# Mutating a minibinder against an Acidimicrobiaceae SCP2 domain

Target, an SCP2 domain-containing protein from an Acidimicrobiaceae bacterium: MVDFWSEEWFAAVNSSADVLPSIDGLSFSFDVEVSESANGKVRAHGQVTDGRLSAFTAGKFVPEVKGEKADVSFVGKAKRLMPIITGEQPALVAYMLGELKVEGEYQLVVDELVNRGDAVAFETFRADVASATSV

Starting binder, 84 residues: NELMKRLKNDLKFFYFLKRIFQSPSAKNKENVAYVSKIFEIAKEYTEEYIEKYSKELDKKVIKEVKKTFKEIEKLIKKLEKKLQ

The two are predicted to dock like this:
């Protein structure tokens, strides 16, 4: 088990994504902002390439073109996001309640991933991340 | 009206869930079971909200939410029989 938001934790998350199916053409950049964590506001960013998470790492999204934003932004408070990781609160319910905000091209996540993805594979991914996370 | 914003957002979410049950992903028994669990949890939150604020909420929207619940429940039962 590794600490949440540690280098090892990001490596574990990226590794866990191997269970996700390939979804041809579903590719986008994203960033994450977690507020009210043990370290205050923390940020990460990554890439979804053909439906699979990769390159998830700490820090602000760095655009190739100045002023460009990540395609999708995930925003939430640490205390609201941890129950999603543990499985206590389903991600889609957290989204409905505003506990997890999905901004920008949110339809790439809410519509495309859900319609074209595999709910069992997403649950396996979540469970693998949870088992690796020290809370 | 902030109270109505939440209810209308919830309704949009249930329209979204309804579309999932009508999509190709609904041909997989495990996907139906997972999304059905999501629906039941989400429905409880929305029902609690309606119960708490019913006097301040638009009755037409409440009726549409409840109608949508019944449509989703009917879809789930049909899918569960088909995929058994």
């Amino acid at each position: 088990m590794v600490d949440f938001w540690s280098e090892e934790w990001f490596a574990a998350v990226n590794s866990s994504a191997d269970v996700l199916p390939s979804i041809d053409g579903l590719s986008f950049s994203f960033d994450v902002e977690v507020s009210e964590s043990a370290n205050g506001k923390v940020r990460a960013h990554g890439q979804v390439t053909d439906g699979r998470l990769s390159a998830f790492t700490a820090g602000k999204f760095v655009p190739e073109v100045k002023g460009e934003k990540a395609d999708v932004s995930f925003v939430g408070k640490a205390k609201r996001l941890m129950p999603i990781i543990t499985g206590e609160q389903p991600a889609l319910v957290a989204y409905m309640l505003g506990e997890l905000k999905v901004e920008g091209e949110y339809q790439l996540v809410v519509d495309e991933l859900v319609n074209r993805g595999d709910a069992v594979a997403f649950e396996t991914f979540r469970a693998d991340v949870a088992s690796a996370t020290s809370v | 009206n902030e109270l109505m914003k939440r209810l209308k957002n919830d309704l949009k979410f249930f329209y979204f869930l309804k579309r999932i049950f009508q999509s190709p992903s609904a041909k997989n028994k495990e996907n139906v079971a997972y999304v059905s669990k999501i629906f039941e949890i989400a429905k409880e939150y929305t029902e609690e909200y309606i119960e708490k604020y019913s006097k301040e909420l638009d009755k037409k929207v409440i009726k549409e939410v409840k109608k949508t619940f019944k449509e989703i429940e009917k879809l789930i039962k049909k899918l569960e029989k088909k995929l058994q």

The site was a mostly helical surface of the target. P90, L92, V93, Y95, M96 and L97 formed a hydrophobic patch, next to a stretch from V110 to E123 that mixed nonpolar and polar residues. The binder lay across both with helices 1 and 2. Below, every residue numbered above 84 belongs to the target.

All structures and binding changes here were computed, not measured. Each candidate was made from, and compared with, the best design so far, called the reference.

## 1. D10T

Binder D10, in helix 1, rested against target M96. According to the model, D10T likely diminished binding greatly, and it was dropped. T10 only grazed M96, and binder N9 lost its hydrogen bond to the M96 backbone. A short, β-branched side chain probably covered this spot poorly.

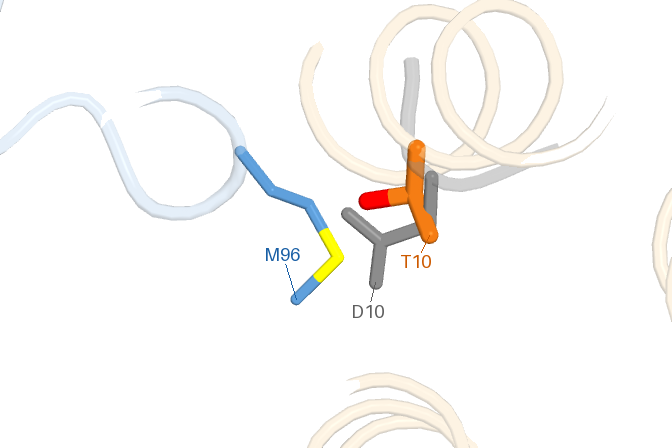
D10T beside target M96, with the old side chain in gray, the new one in orange and target residues in blue. Only one of the repeated predictions is pictured each time, with dashes for its possible hydrogen bonds; the text follows the consensus of the predictions, so the two can differ.

## 2. F14L

Binder F14, in helix 1, also lay against M96. With F14L in the binder, predicted affinity fell sharply. L14 made no lasting target contact, and the N9 hydrogen bond and binder I41's contact with P90 disappeared. Leucine apparently lacked the ring's reach, and F14 stayed.

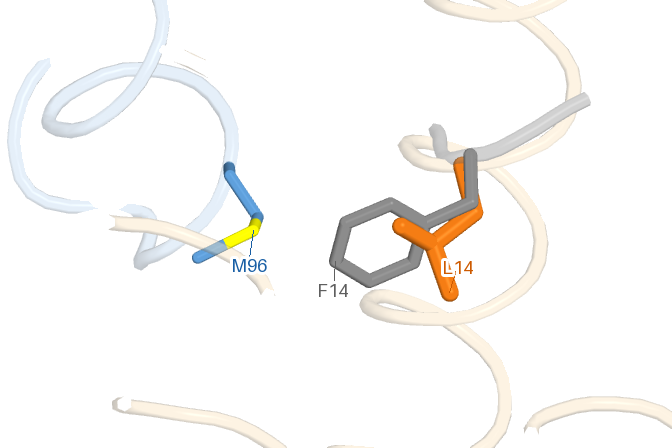
F14L beside target M96.

## 3. I41Y

Binder I41, in helix 2, sat against target P90 and V93. In the I41Y variant, modelled binding was far weaker than in the reference. The variant could not be placed reliably on the target and was discarded. Tyrosine may have been too bulky for the space.

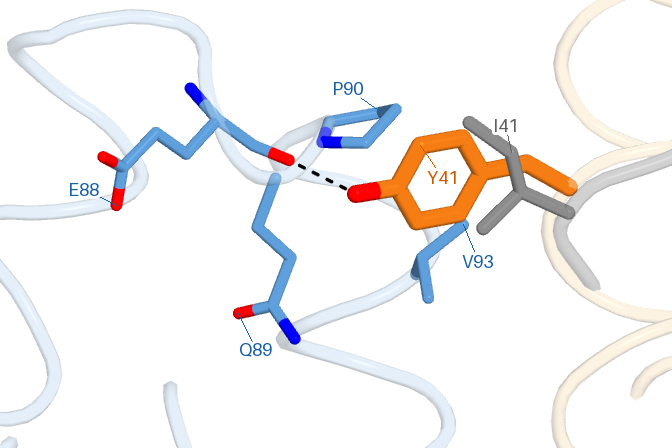
I41Y with target E88, Q89, P90 and V93.

## 4. I41V

I41V removed a carbon from the same side chain over P90 and V93. So mutated, the binder was predicted to bind less strongly. V41 still touched both residues, but binder I38 lost P90, while F16 gained D111. With larger and smaller replacements both worse, isoleucine seemed a close fit, and it stayed.

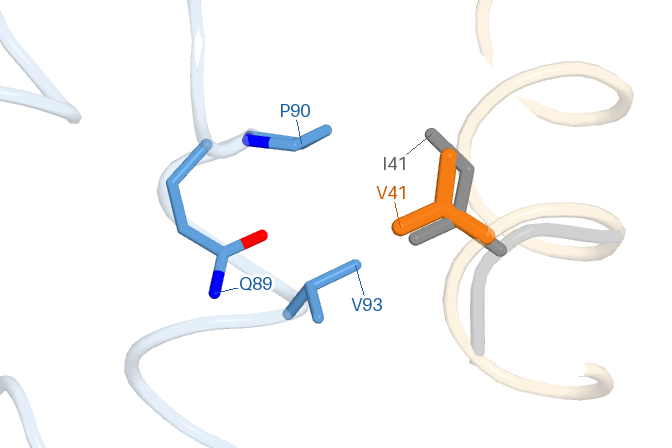
I41V with target Q89, P90 and V93.

## 5. R6Y

Binder R6, in helix 1, only brushed target L97. The model indicated that R6Y likely reduced binding, so R6 remained. Y6 had no consistent contact with the target, and so small a change in contacts did not explain the loss.

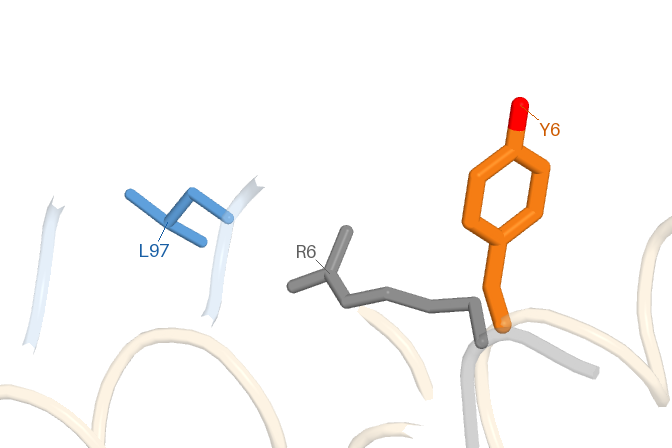
R6Y near target L97.

## 6. A42P

Binder A42, in helix 2, held its methyl group against M96. When A42P was introduced, computed affinity dropped steeply, and the candidate was set aside. No dependable bound arrangement emerged. Proline lacks a backbone amide hydrogen and may have distorted the helix.

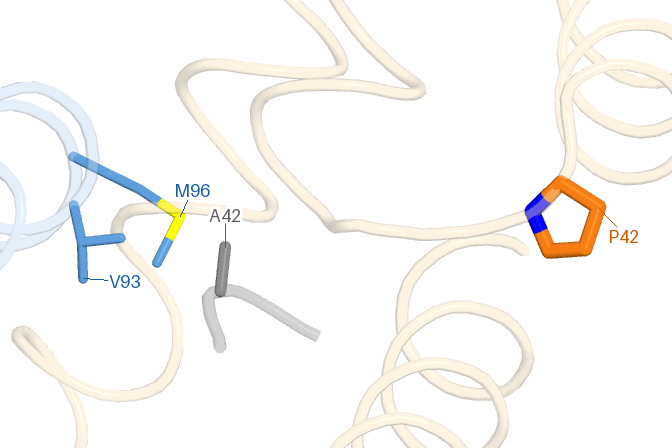
A42P laid onto the earlier design's pose, with target V93 and M96.

## 7. F13L

Binder F13, in helix 1, spanned target L92 and M96. The F13L variant's predicted hold on the target was much weaker than the reference's, and it was not kept. Its placement was uncertain, leaving no contacts to interpret. This version of the interface may have relied on the ring's broad surface.

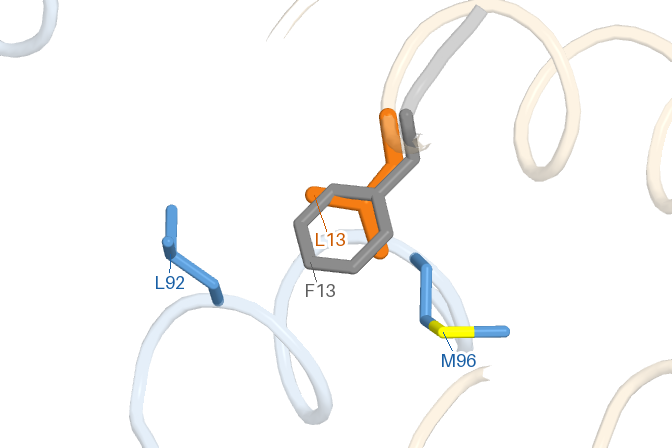
F13L with target L92 and M96.

## 8. F13R

F13R replaced the same ring over L92 and M96 with a long, charged side chain. With this mutation, the binder was expected to bind far less strongly, and F13 stayed. The model again gave no trustworthy complex. Burying a charge against nonpolar residues was probably costly.

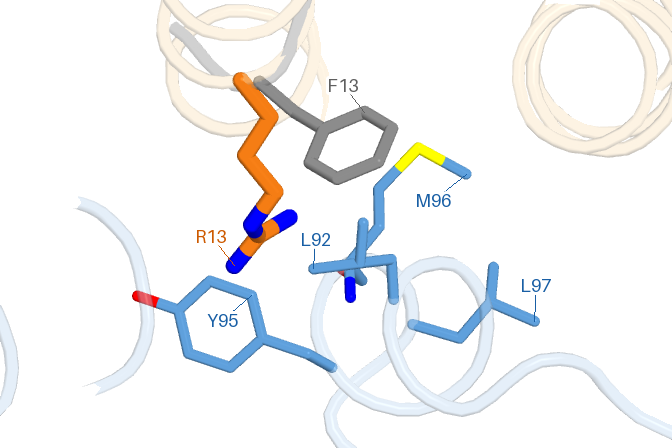
F13R laid onto the earlier design's pose, with target L92, Y95, M96 and L97.

## 9. F16Q

Binder F16, in helix 1, contacted target L92, V110 and V114. By the model's account, F16Q likely had little effect on binding, and it was not carried forward. Q16 hydrogen-bonded to D111, binder N31 bonded to the V120 backbone, and binder Y34 met E123. These gains may have offset the lost hydrophobic contact.

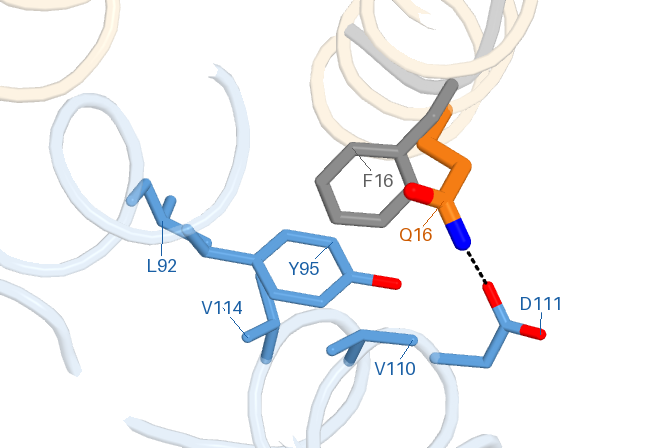
F16Q with target L92, Y95, V110, D111 and V114.

## 10. D10Y

D10Y put an aromatic ring where the binder's aspartate lay against M96. With it in place, predicted affinity rose, and the candidate became the reference. Y10 covered both M96 and L97, and a ring probably suited these nonpolar residues better than a carboxylate or threonine. The N9 hydrogen bond vanished, as with D10T, so it appeared dispensable.

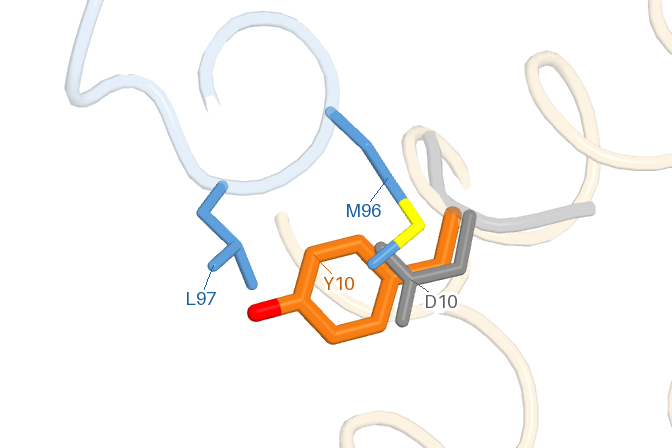
D10Y with target M96 and L97.

## 11. V35Y

Binder V35, in helix 2, had no persistent target contact. In the V35Y variant, computed binding was stronger than in the reference, and D10Y+V35Y went forward. Y35 reached L92 and V114 and hydrogen-bonded to the V114 backbone, while binder S25 gained a bond to the N115 backbone. The longer side chain probably filled a gap that valine left open.

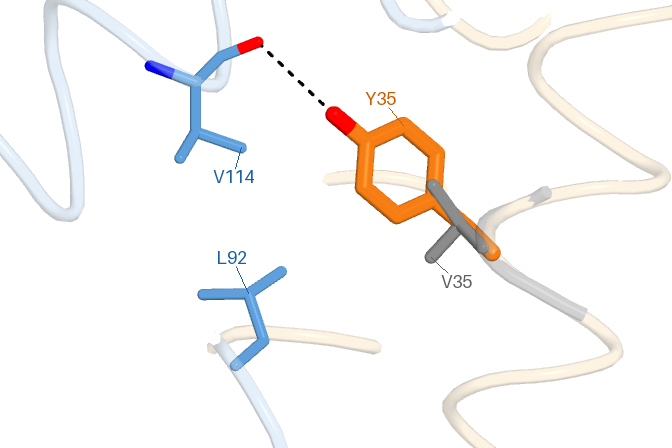
V35Y with target L92 and V114.

## 12. A42F

A42F greatly enlarged the binder side chain that met M96 from helix 2. Altered this way, the binder was predicted to bind much less strongly, and A42 stayed. No reliable binding mode was found. Together with A42P, this suggested a tight space needing a small, helix-friendly residue.

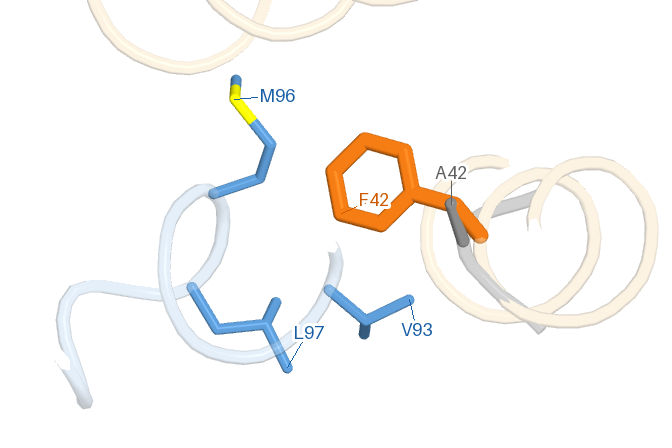
A42F with target V93, M96 and L97.

## 13. F13V

Binder F13 now touched Y95 as well as L92 and M96. The model suggested that F13V left binding about unchanged, and the reference stood. V13 kept the same partners. Binder N9 regained its hydrogen bond, K12 bonded to Y95 and L17 met L92, while Y35 lost L92 and Y45 lost a hydrogen bond to Q89. Neighbors may have compensated for the smaller side chain.

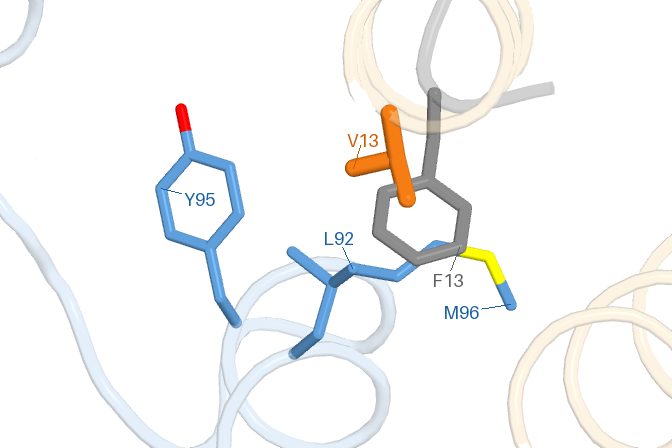
F13V with target L92, Y95 and M96.

## 14. V65T

Binder V65 sat in helix 3, away from the target. When V65T went into the binder, predicted affinity held roughly steady, and the mutation was not kept. T65 made no stable target contact either, which probably explained the indifference.

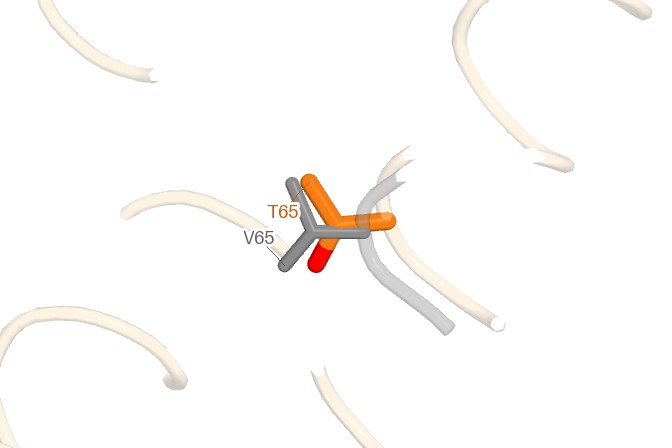
V65T, with no target residue close enough to draw.

## 15. F13L

F13L was tried again, now on D10Y+V35Y, where the ring met L92, Y95 and M96. Modelled binding was weaker than in the reference, so F13 remained. L13 kept L92 and M96 but lost Y95, and Y45's bond to Q89 disappeared.

The penalty was milder than in candidate 7, perhaps because the added tyrosines steadied the interface. Size alone did not explain it, since the smaller valine was tolerated, but leucine brought none of valine's neighboring gains.

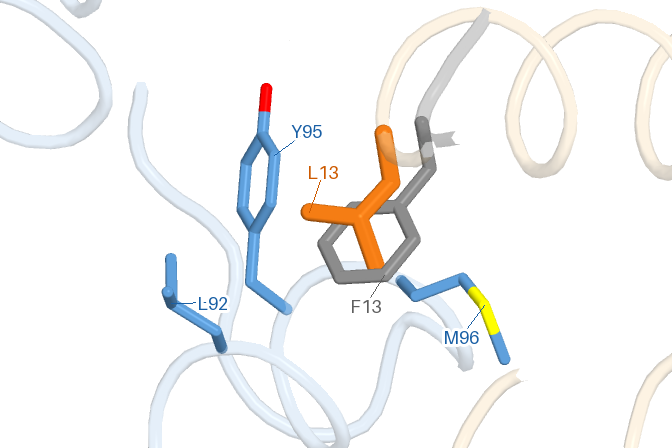
F13L with target L92, Y95 and M96.

## 16. I20V

Binder I20, in helix 1, leaned on target V114. Carrying I20V, the binder was expected to bind more strongly, and it became the reference. V20 still touched V114. In the following binder loop, S23 met N115 and S25 added hydrogen bonds to the V114 and N115 backbone, although Y45 lost its bond to Q89. The shorter side chain may have let the loop settle closer.

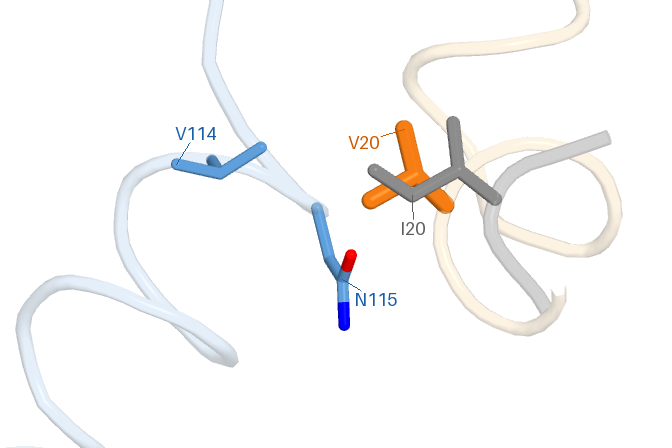
I20V with target V114 and N115.

## 17. Y10W

Binder Y10 lay over M96 and L97. Judging from the model, Y10W likely made little difference to binding, and Y10 stayed. W10 kept both contacts and added a hydrogen bond to the M96 backbone. Either ring apparently covered the patch well enough.

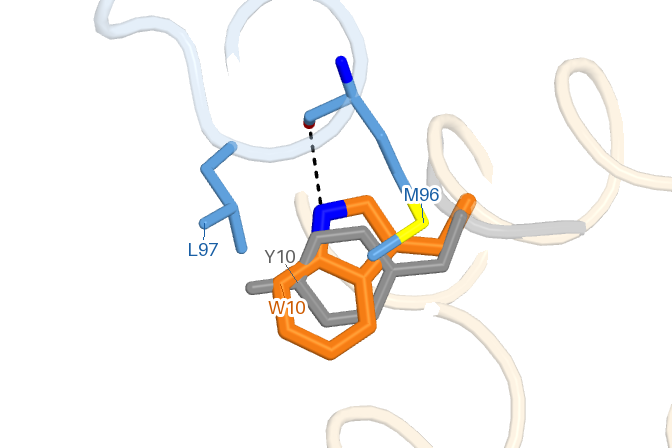
Y10W with target M96 and L97.

## The final design

The best design was D10Y+V35Y+I20V. It was predicted to bind far better than the start, with a confidently modelled interface.

Final sequence: NELMKRLKNYLKFFYFLKRVFQSPSAKNKENVAYYSKIFEIAKEYTEEYIEKYSKELDKKVIKEVKKTFKEIEKLIKKLEKKLQ

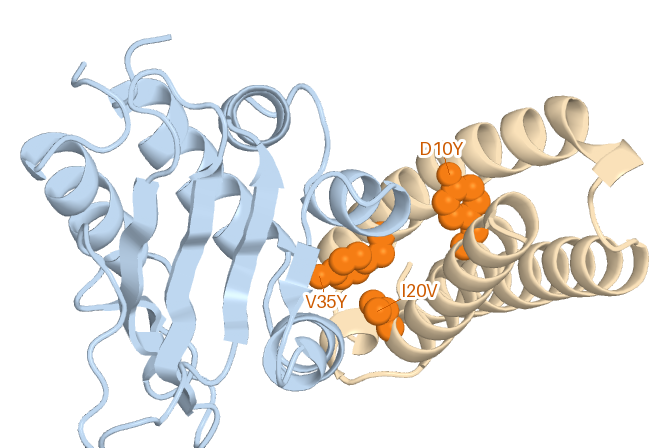
The final complex, with the target in pale blue, the binder in pale orange and the side chains changed by D10Y+V35Y+I20V as orange spheres.

## What this target wants from a binder

The predictions favored broad nonpolar coverage of target L92, V93, M96 and L97. On the binder, that meant tyrosine or tryptophan at 10, phenylalanine at 14, isoleucine at 41 and alanine at 42, alongside the untested I38 and Y45. Position 13 suited phenylalanine, with valine comparable when Y10 and Y35 were present.

Around target V114 and N115, they favored a long-reaching tyrosine at 35 and a compact valine at 20, with binder S23 and S25 hydrogen-bonding to the target backbone. Position 16 accepted phenylalanine or glutamine. Binder R19's salt bridge to D111 and N31's hydrogen bond to A119 persisted but were never tested.

The predictions disfavored threonine at 10, leucine at 13 or 14, arginine at 13, tyrosine at 6, tyrosine or valine at 41, and proline or a bulky ring at 42.